Interviewer: A phenylalanine near the start of the target chain sits among the side chains of a 92-residue minibinder. The target is an alpha/beta hydrolase fold-3 domain protein from Rhodobacterales, or possibly one domain of it.

The target sequence is: MLSPFDTRFFATLAEVAAQVLDPQDSTIEIARKAARTGAPDDLRAARQALDDLPADKRDRLMAETHRRLATDLSAIWDQMPGAPSGGRMN

The starting binder is: SFHYILAVALLMIVMENDPKLADKISSIEDLLSATKELIKKSDKAFEMAKNVKEKGLAILKEFDDKLTEEDKKLVKIIAKIVDEEAERRRNN

A model of the two together, with the target as the first chain:
Amino acid sequence: MLSPFDTRFFATLAEVAAQVLDPQDSTIEIARKAARTGAPDDLRAARQALDDLPADKRDRLMAETHRRLATDLSAIWDQMPGAPSGGRMN
Amino acid sequence: SFHYILAVALLMIVMENDPKLADKISSIEDLLSATKELIKKSDKAFEMAKNVKEKGLAILKEFDDKLTEEDKKLVKIIAKIVDEEAERRRNN
Repeated sequence: MLSPFDTRFFATLAEVAAQVLDPQDSTIEIARKAARTGAPDDLRAARQALDDLPADKRDRLMAETHRRLATDLSAIWDQMPGAPSGGRMN
Repeated sequence: SFHYILAVALLMIVMENDPKLADKISSIEDLLSATKELIKKSDKAFEMAKNVKEKGLAILKEFDDKLTEEDKKLVKIIAKIVDEEAERRRNN
């Protein structure tokens, strides 16, 4: 049912949003809730919050979120041959 | 989780080979769809996806009883995407 990619995406997005958006922006907590629950309705609400942002802010959040997810690839990839757990991503 | 590691590997492929396509990804479904689209038009992305398939299958074979069903399902989905493109190329 739930993919860890989706929840990790929104956990990372919430961190970025907390750094670049107004602290009162509802996107931050909506993304945090989606990351915590992974529920279809919560994921849908988080995607809607992204769509409702001005395009320049949405694009900035998406790009930085993707960059952070990708930054750990070398460490993640090195874990694959010998480890069942992702370790650092826990 | 192994599922997450595979997903990030695919994300890296899309980001490297088609940043505009990557900009739209906010779910595993977006990621799989983008990968399928990208390997049709980029030989480099196709080679990278074949490598992900091969590593995923090797881990599936060696660590079968340590993987979740979602881990195994994603490996099989990636393999299917790669295999379908390989077959398309053979028919051209």

What kind of evidence do we have?

Designer: Every structure and binding outcome here comes from computation rather than measurement. Each variant is made from the best design so far, the current lead, and compared with it.

Interviewer: Ala7, in the binder's first helix, touches that phenylalanine, the target's Phe5. Is binding predicted to improve with valine in place of Ala7?

Designer: No, it is predicted to be far worse, and the starting design stays. No reliable bound arrangement emerges, so I can only infer that the space beside Phe5 is too tight for a branched side chain.

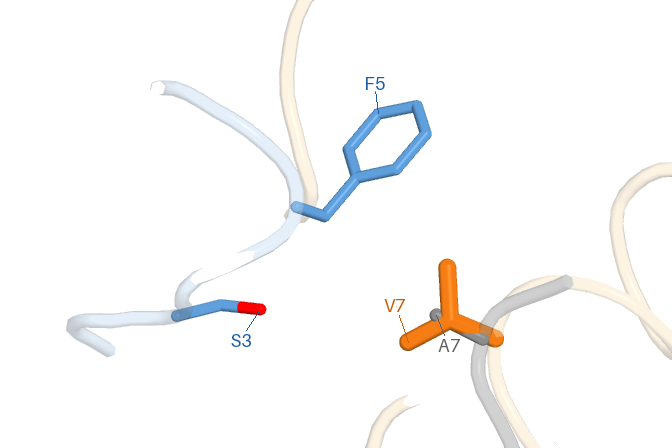
Valine (orange) in place of the binder's Ala7 (gray), with the target's Ser3 and Phe5 in blue. The close-ups each come from a single predicted structure, whose polar contacts are dashed; the description keeps to bonds found in a majority of the models.

Interviewer: Met12, on the same binder helix, lies against the target's Ala70 and Leu73. Should lysine in place of Met12 bind worse?

Designer: No, it is expected to bind better, and it becomes the current lead. Lysine meets Ala70 and the target's Ser74, while the binder's Ala22 gains a backbone hydrogen bond to the target's His66. A polar tip may suit this spot better than methionine does.

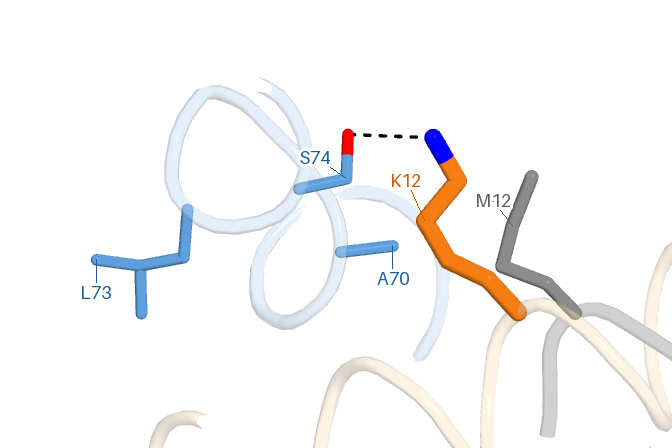
Lysine in place of Met12, with the target's Ala70, Leu73 and Ser74.

Interviewer: Is asparagine in place of that Lys12, which rests on Ala70 and Ser74, favourable or unfavourable?

Designer: Neither; it looks neutral in the predictions, so lysine stays. Asparagine only grazes those two residues, which suggests that neither lysine's charge nor its reach is essential.

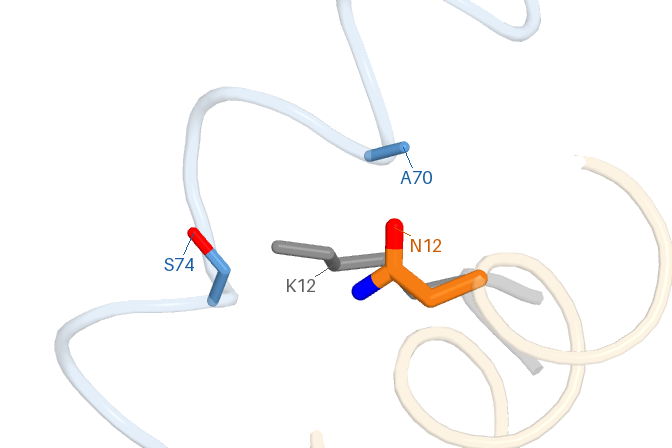
Asparagine in place of Lys12, with the target's Ala70 and Ser74.

Interviewer: The binder's Leu11 sits against the target's His66 and Leu69. Does phenylalanine in place of Leu11 bind better?

Designer: No, predicted binding is far worse, and leucine is kept. The ring contacts the target's His66 and Ala70, but the binder's Lys12, Met15 and Ile28 lose the target's Ala70, His66 and Ser3, respectively. Its bulk probably disturbs the surrounding fit.

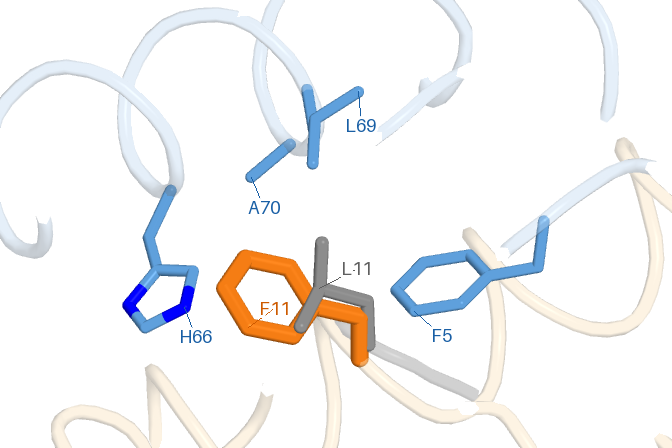
Phenylalanine in place of Leu11, with the target's Phe5, His66, Leu69 and Ala70.

Interviewer: Lys55, in the binder's fourth helix, leans on the target's Trp77 and hydrogen-bonds to its backbone. Should methionine in place of Lys55 bind worse?

Designer: Yes, it is modelled as worse than the current lead, so lysine remains. Methionine still touches Trp77 but cannot donate that hydrogen bond. This is the likely cost, despite a new contact between the binder's Lys12 and the target's Asn90.

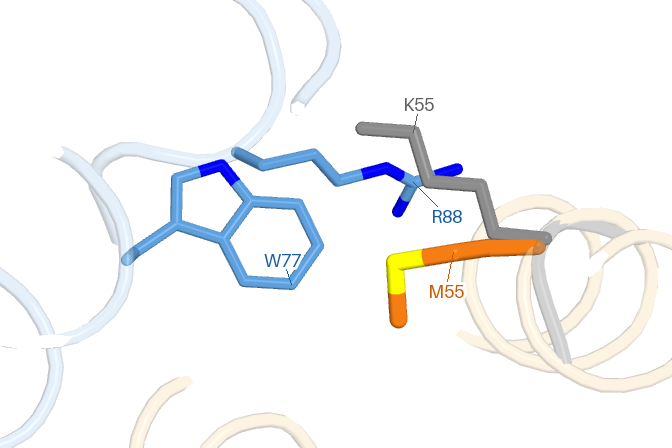
Methionine in place of Lys55, with the old binder laid onto the new pose and the target's Trp77 and Arg88 drawn.

Interviewer: Ile25, in a binder loop, touches the target's Phe5 and makes a backbone hydrogen bond to its His66. How would you rate tryptophan in place of Ile25?

Designer: Strongly unfavourable for predicted binding, so it is dropped. The binder cannot be placed on the target with any certainty. The double ring may simply be too large for the space by Phe5.

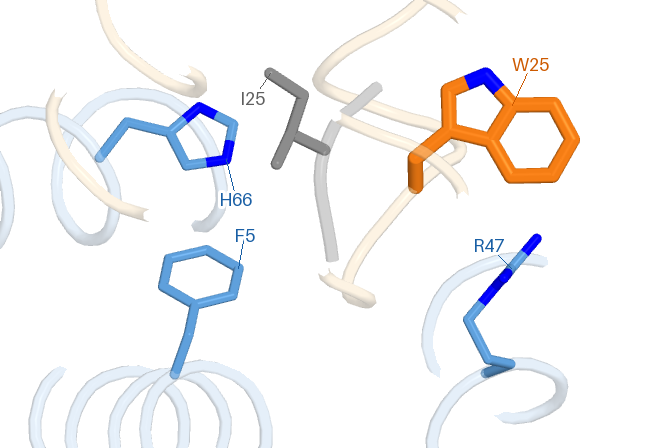
Tryptophan in place of Ile25, with the target's Phe5, Arg47 and His66.

Interviewer: Asp23, in the binder's second helix, only brushes the target's Met62 and His66. Does leucine in place of Asp23 bind better?

Designer: Yes, computed binding is better, making this the current lead. Leucine settles against the target's Asp59, Met62 and Ala63. It probably covers nonpolar surface that aspartate leaves unused, and removing a negative charge near Asp59 may also help.

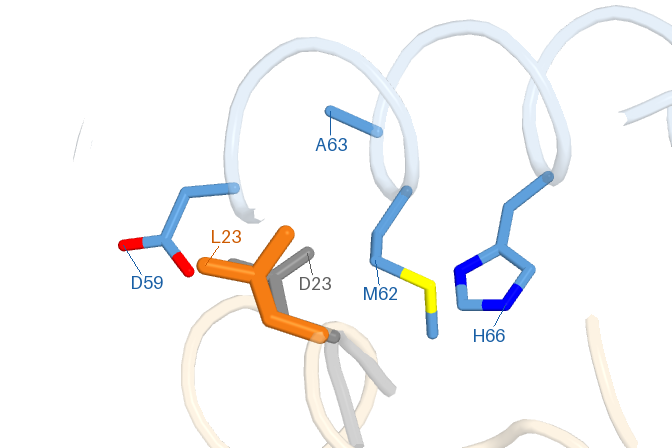
Leucine in place of Asp23, with the target's Asp59, Met62, Ala63 and His66.

Interviewer: The binder's Leu6 touches the target's Trp77. Should we expect weaker binding from isoleucine in place of Leu6?

Designer: No, the prediction is about the same, and leucine stays. Isoleucine has no consistent target contact, and the binder's Lys55 loses a hydrogen bond to the backbone of the target's Met80. Both interactions seem dispensable.

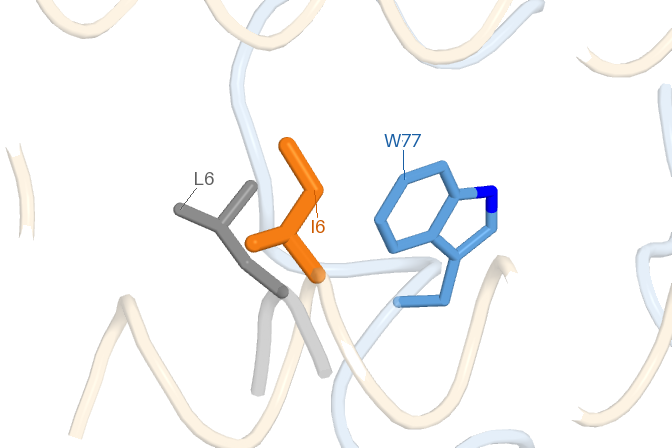
Isoleucine in place of Leu6, with the target's Trp77.

Interviewer: Its neighbour Ile5 meets the target's Ile76 and Trp77. Does valine in place of Ile5 help or hurt?

Designer: Neither, by the computation, so isoleucine is retained. Valine touches the target's Trp77 and Met80, while the binder's Lys55 loses its hydrogen bonds to both backbones. That cautions against blaming the methionine result at position 55 on hydrogen bonding alone.

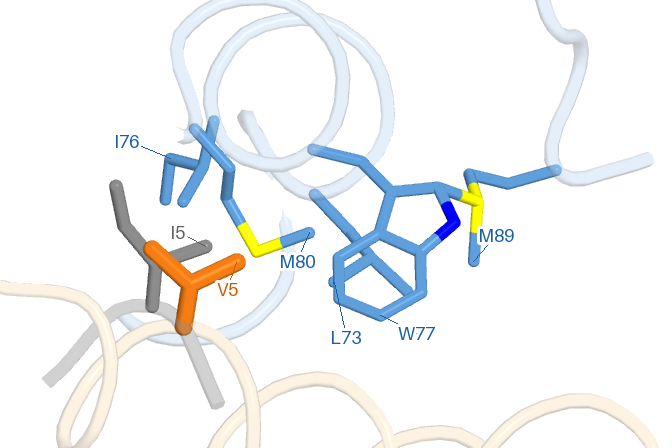
Valine in place of Ile5, with the target's Leu73, Ile76, Trp77, Met80 and Met89.

Interviewer: Glu70, in the binder's fifth helix, scarcely reaches the target's Met1. Is binding better with aspartate in place of Glu70?

Designer: No, it is predicted to be about the same, and glutamate stays. The shorter acid makes no lasting contact with the target, but there is presumably little to lose at this fringe.

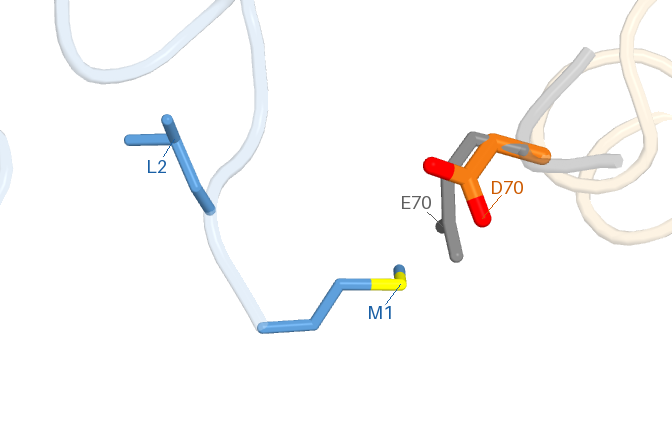
Aspartate in place of Glu70, with the target's Met1 and Leu2.

Interviewer: The binder's Tyr4 lies among the target's Pro4, Phe5, Arg8 and Leu73. Should methionine in place of Tyr4 bind worse?

Designer: No, it is predicted to bind better and becomes the current lead. Methionine keeps those partners. The binder's Val8 gains the target's Ser74, and its Ile28 gains Phe5 as its Leu11 loses it. A slimmer, flexible side chain may let the surfaces settle together more comfortably.

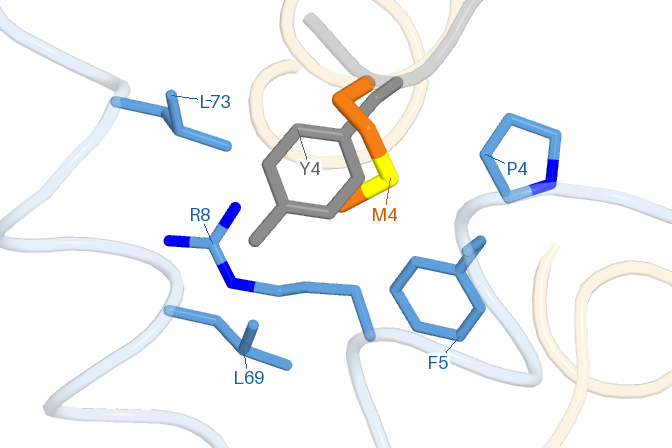
Methionine in place of Tyr4, with the target's Pro4, Phe5, Arg8, Leu69 and Leu73.

Interviewer: The binder's Ala9 rests against the target's Trp77. Is leucine in place of Ala9 favourable or unfavourable?

Designer: Neither; the modelled effect is neutral, so alanine remains. Leucine skims the target's Met89, while the binder's Leu6 and Val52 lose Trp77 and its Val8 loses the target's Ser74. The contacts don't explain why those losses cost so little.

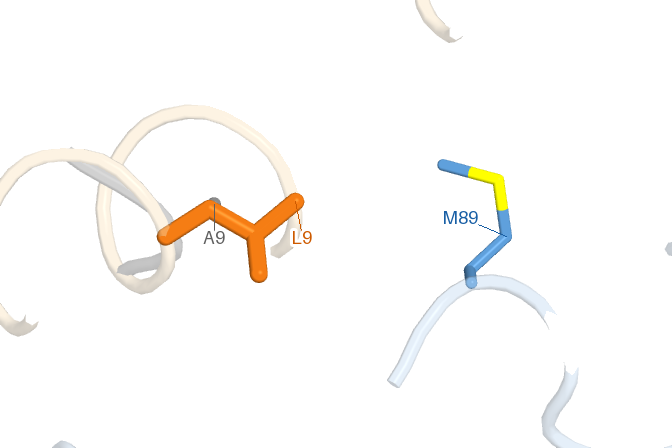
Leucine in place of Ala9, with the old binder laid onto the new pose and the target's Met89 drawn.

Interviewer: Back to the binder's Ile25, with its side chain on the target's Phe5 and its backbone bonded to His66. Does asparagine in place of Ile25 bind better?

Designer: No, it is expected to bind far worse, and isoleucine is kept. The backbone bond survives, but both this position and the binder's Ile28 lose Phe5. Together with the tryptophan variant, this suggests a need for a medium-sized hydrophobic side chain.

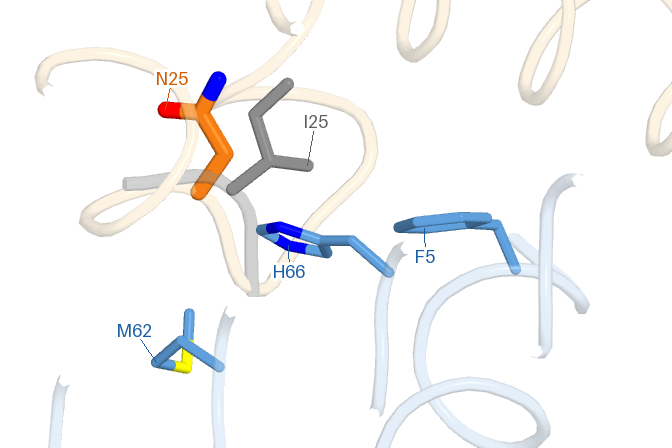
Asparagine in place of Ile25, with the target's Phe5, Met62 and His66.

Interviewer: The binder's Leu23 covers the target's Asp59, Met62 and Ala63. Should serine in place of Leu23 bind worse than the current lead?

Designer: Yes, worse in the predictions, so leucine stays. Serine makes only glancing contact with the target's Met62 and His66, much as aspartate does. Being uncharged is apparently not enough to match leucine.

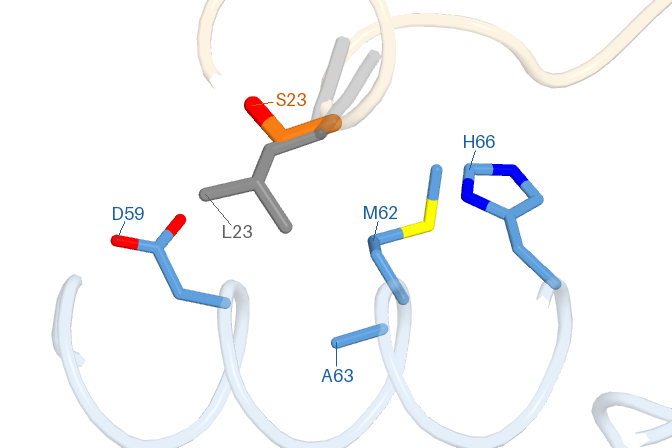
Serine in place of Leu23, with the target's Asp59, Met62, Ala63 and His66.

Interviewer: The binder's His3 hydrogen-bonds to the target's Ser3 and touches its Pro4. What is the verdict on tyrosine in place of His3?

Designer: Neutral for computed binding, and histidine is retained. Tyrosine lies against the target's Pro4 and Phe5 without the hydrogen bond, and the binder's Ile28 loses Ser3. The added ring contact may offset those losses.

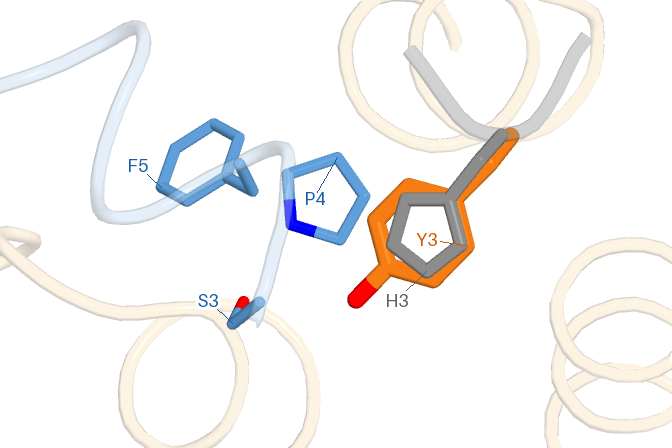
Tyrosine in place of His3, with the target's Ser3, Pro4 and Phe5.

Interviewer: Leu31, in the binder's third helix, also meets the target's Phe5. Is binding better with asparagine in place of Leu31?

Designer: No, it is modelled as worse, so leucine remains. Asparagine hardly reaches Phe5, and the binder's His3 and Ile28 lose their hold on the target's Ser3. The binder's Ser26 gains a hydrogen bond to the target's Arg47, but that seemingly cannot replace nonpolar cover for the ring.

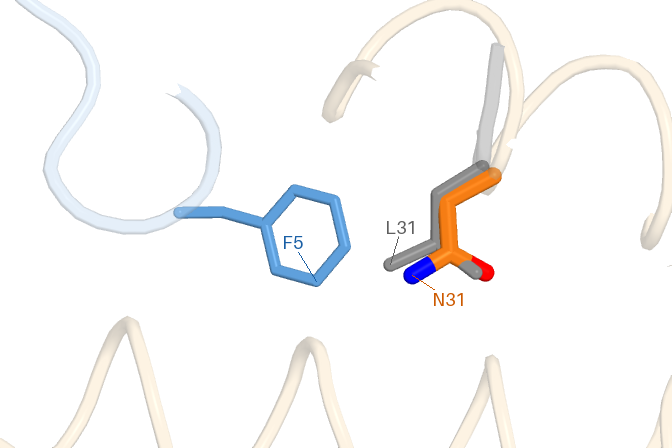
Asparagine in place of Leu31, with the target's Phe5.

Interviewer: The binder's Val8 nestles against the target's Leu69, Ala70, Leu73 and Ser74. Should isoleucine in place of Val8 bind worse?

Designer: No, expected binding is about the same, and valine stays. Isoleucine keeps all those partners except Ser74. There appears to be room for the extra carbon, but no reward for it.

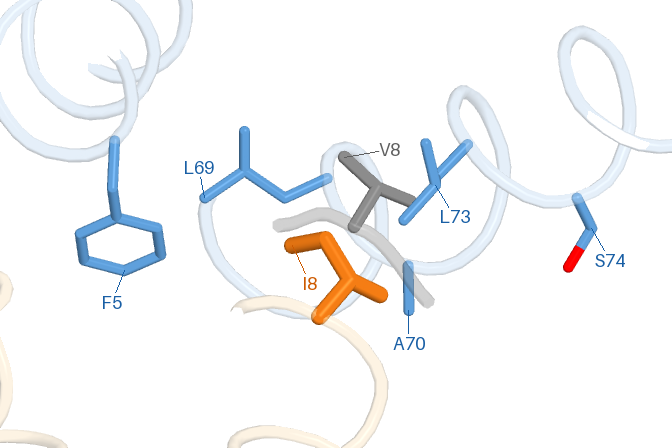
Isoleucine in place of Val8, with the target's Phe5, Leu69, Ala70, Leu73 and Ser74.

Interviewer: Take the binder's Leu23 again, spanning the target's Asp59, Met62 and Ala63. Is valine in place of Leu23 favourable or unfavourable?

Designer: Unfavourable for predicted binding, so leucine is kept. Valine holds only Ala63, although the binder's Ser26 gains a hydrogen bond to the target's Arg47. Valine is hydrophobic but probably too short to span the patch.

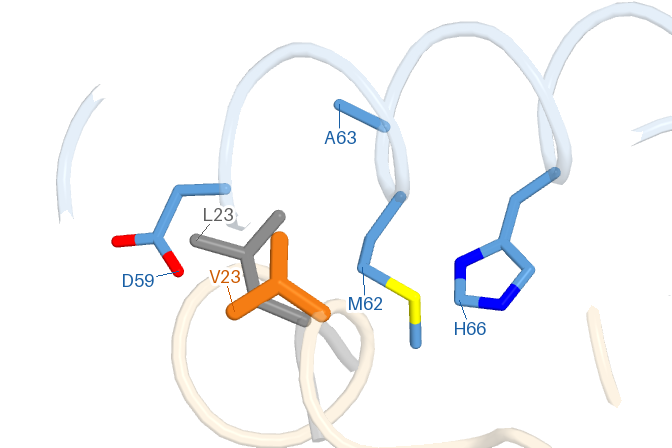
Valine in place of Leu23, with the target's Asp59, Met62, Ala63 and His66.

Interviewer: Which design comes out best overall?

Designer: The one with methionine in place of Tyr4, lysine in place of Met12 and leucine in place of Asp23. It is predicted to bind far better than the start, and its interface is modelled with confidence.

Its sequence is: SFHMILAVALLKIVMENDPKLALKISSIEDLLSATKELIKKSDKAFEMAKNVKEKGLAILKEFDDKLTEEDKKLVKIIAKIVDEEAERRRNN

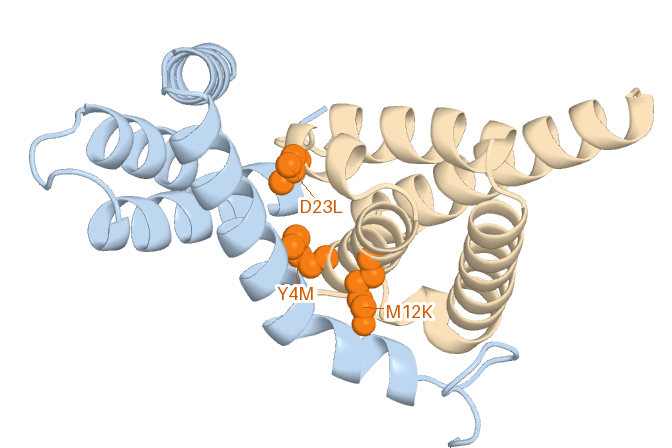
The whole final complex, with the target pale blue, the binder pale orange and the side chains that differ from the start as orange spheres.

Interviewer: So what does this target want from a binder?

Designer: The predictions favour a close-fitting, nonpolar enclosure for the target's Phe5. In the binder, that means flexible methionine at 4, small alanine at 7, and medium hydrophobic side chains at 25 and 31, with Ile28 alongside.

Along the target's helical stretch from Asp59 to Ser74, they favour leucine at binder positions 11 and 23, valine or isoleucine at 8, and a polar residue such as lysine or asparagine at 12. By the target's Trp77, they prefer lysine to methionine at binder position 55. Binder positions 3, 5, 6, 9 and 70 tolerate the one replacement seen at each.

They argue against extra bulk at binder positions 7, 11 and 25, polar side chains at 23, 25 and 31, and a shorter hydrophobic one at 23. Around the target's Phe5, size seems to matter as much as nonpolar character.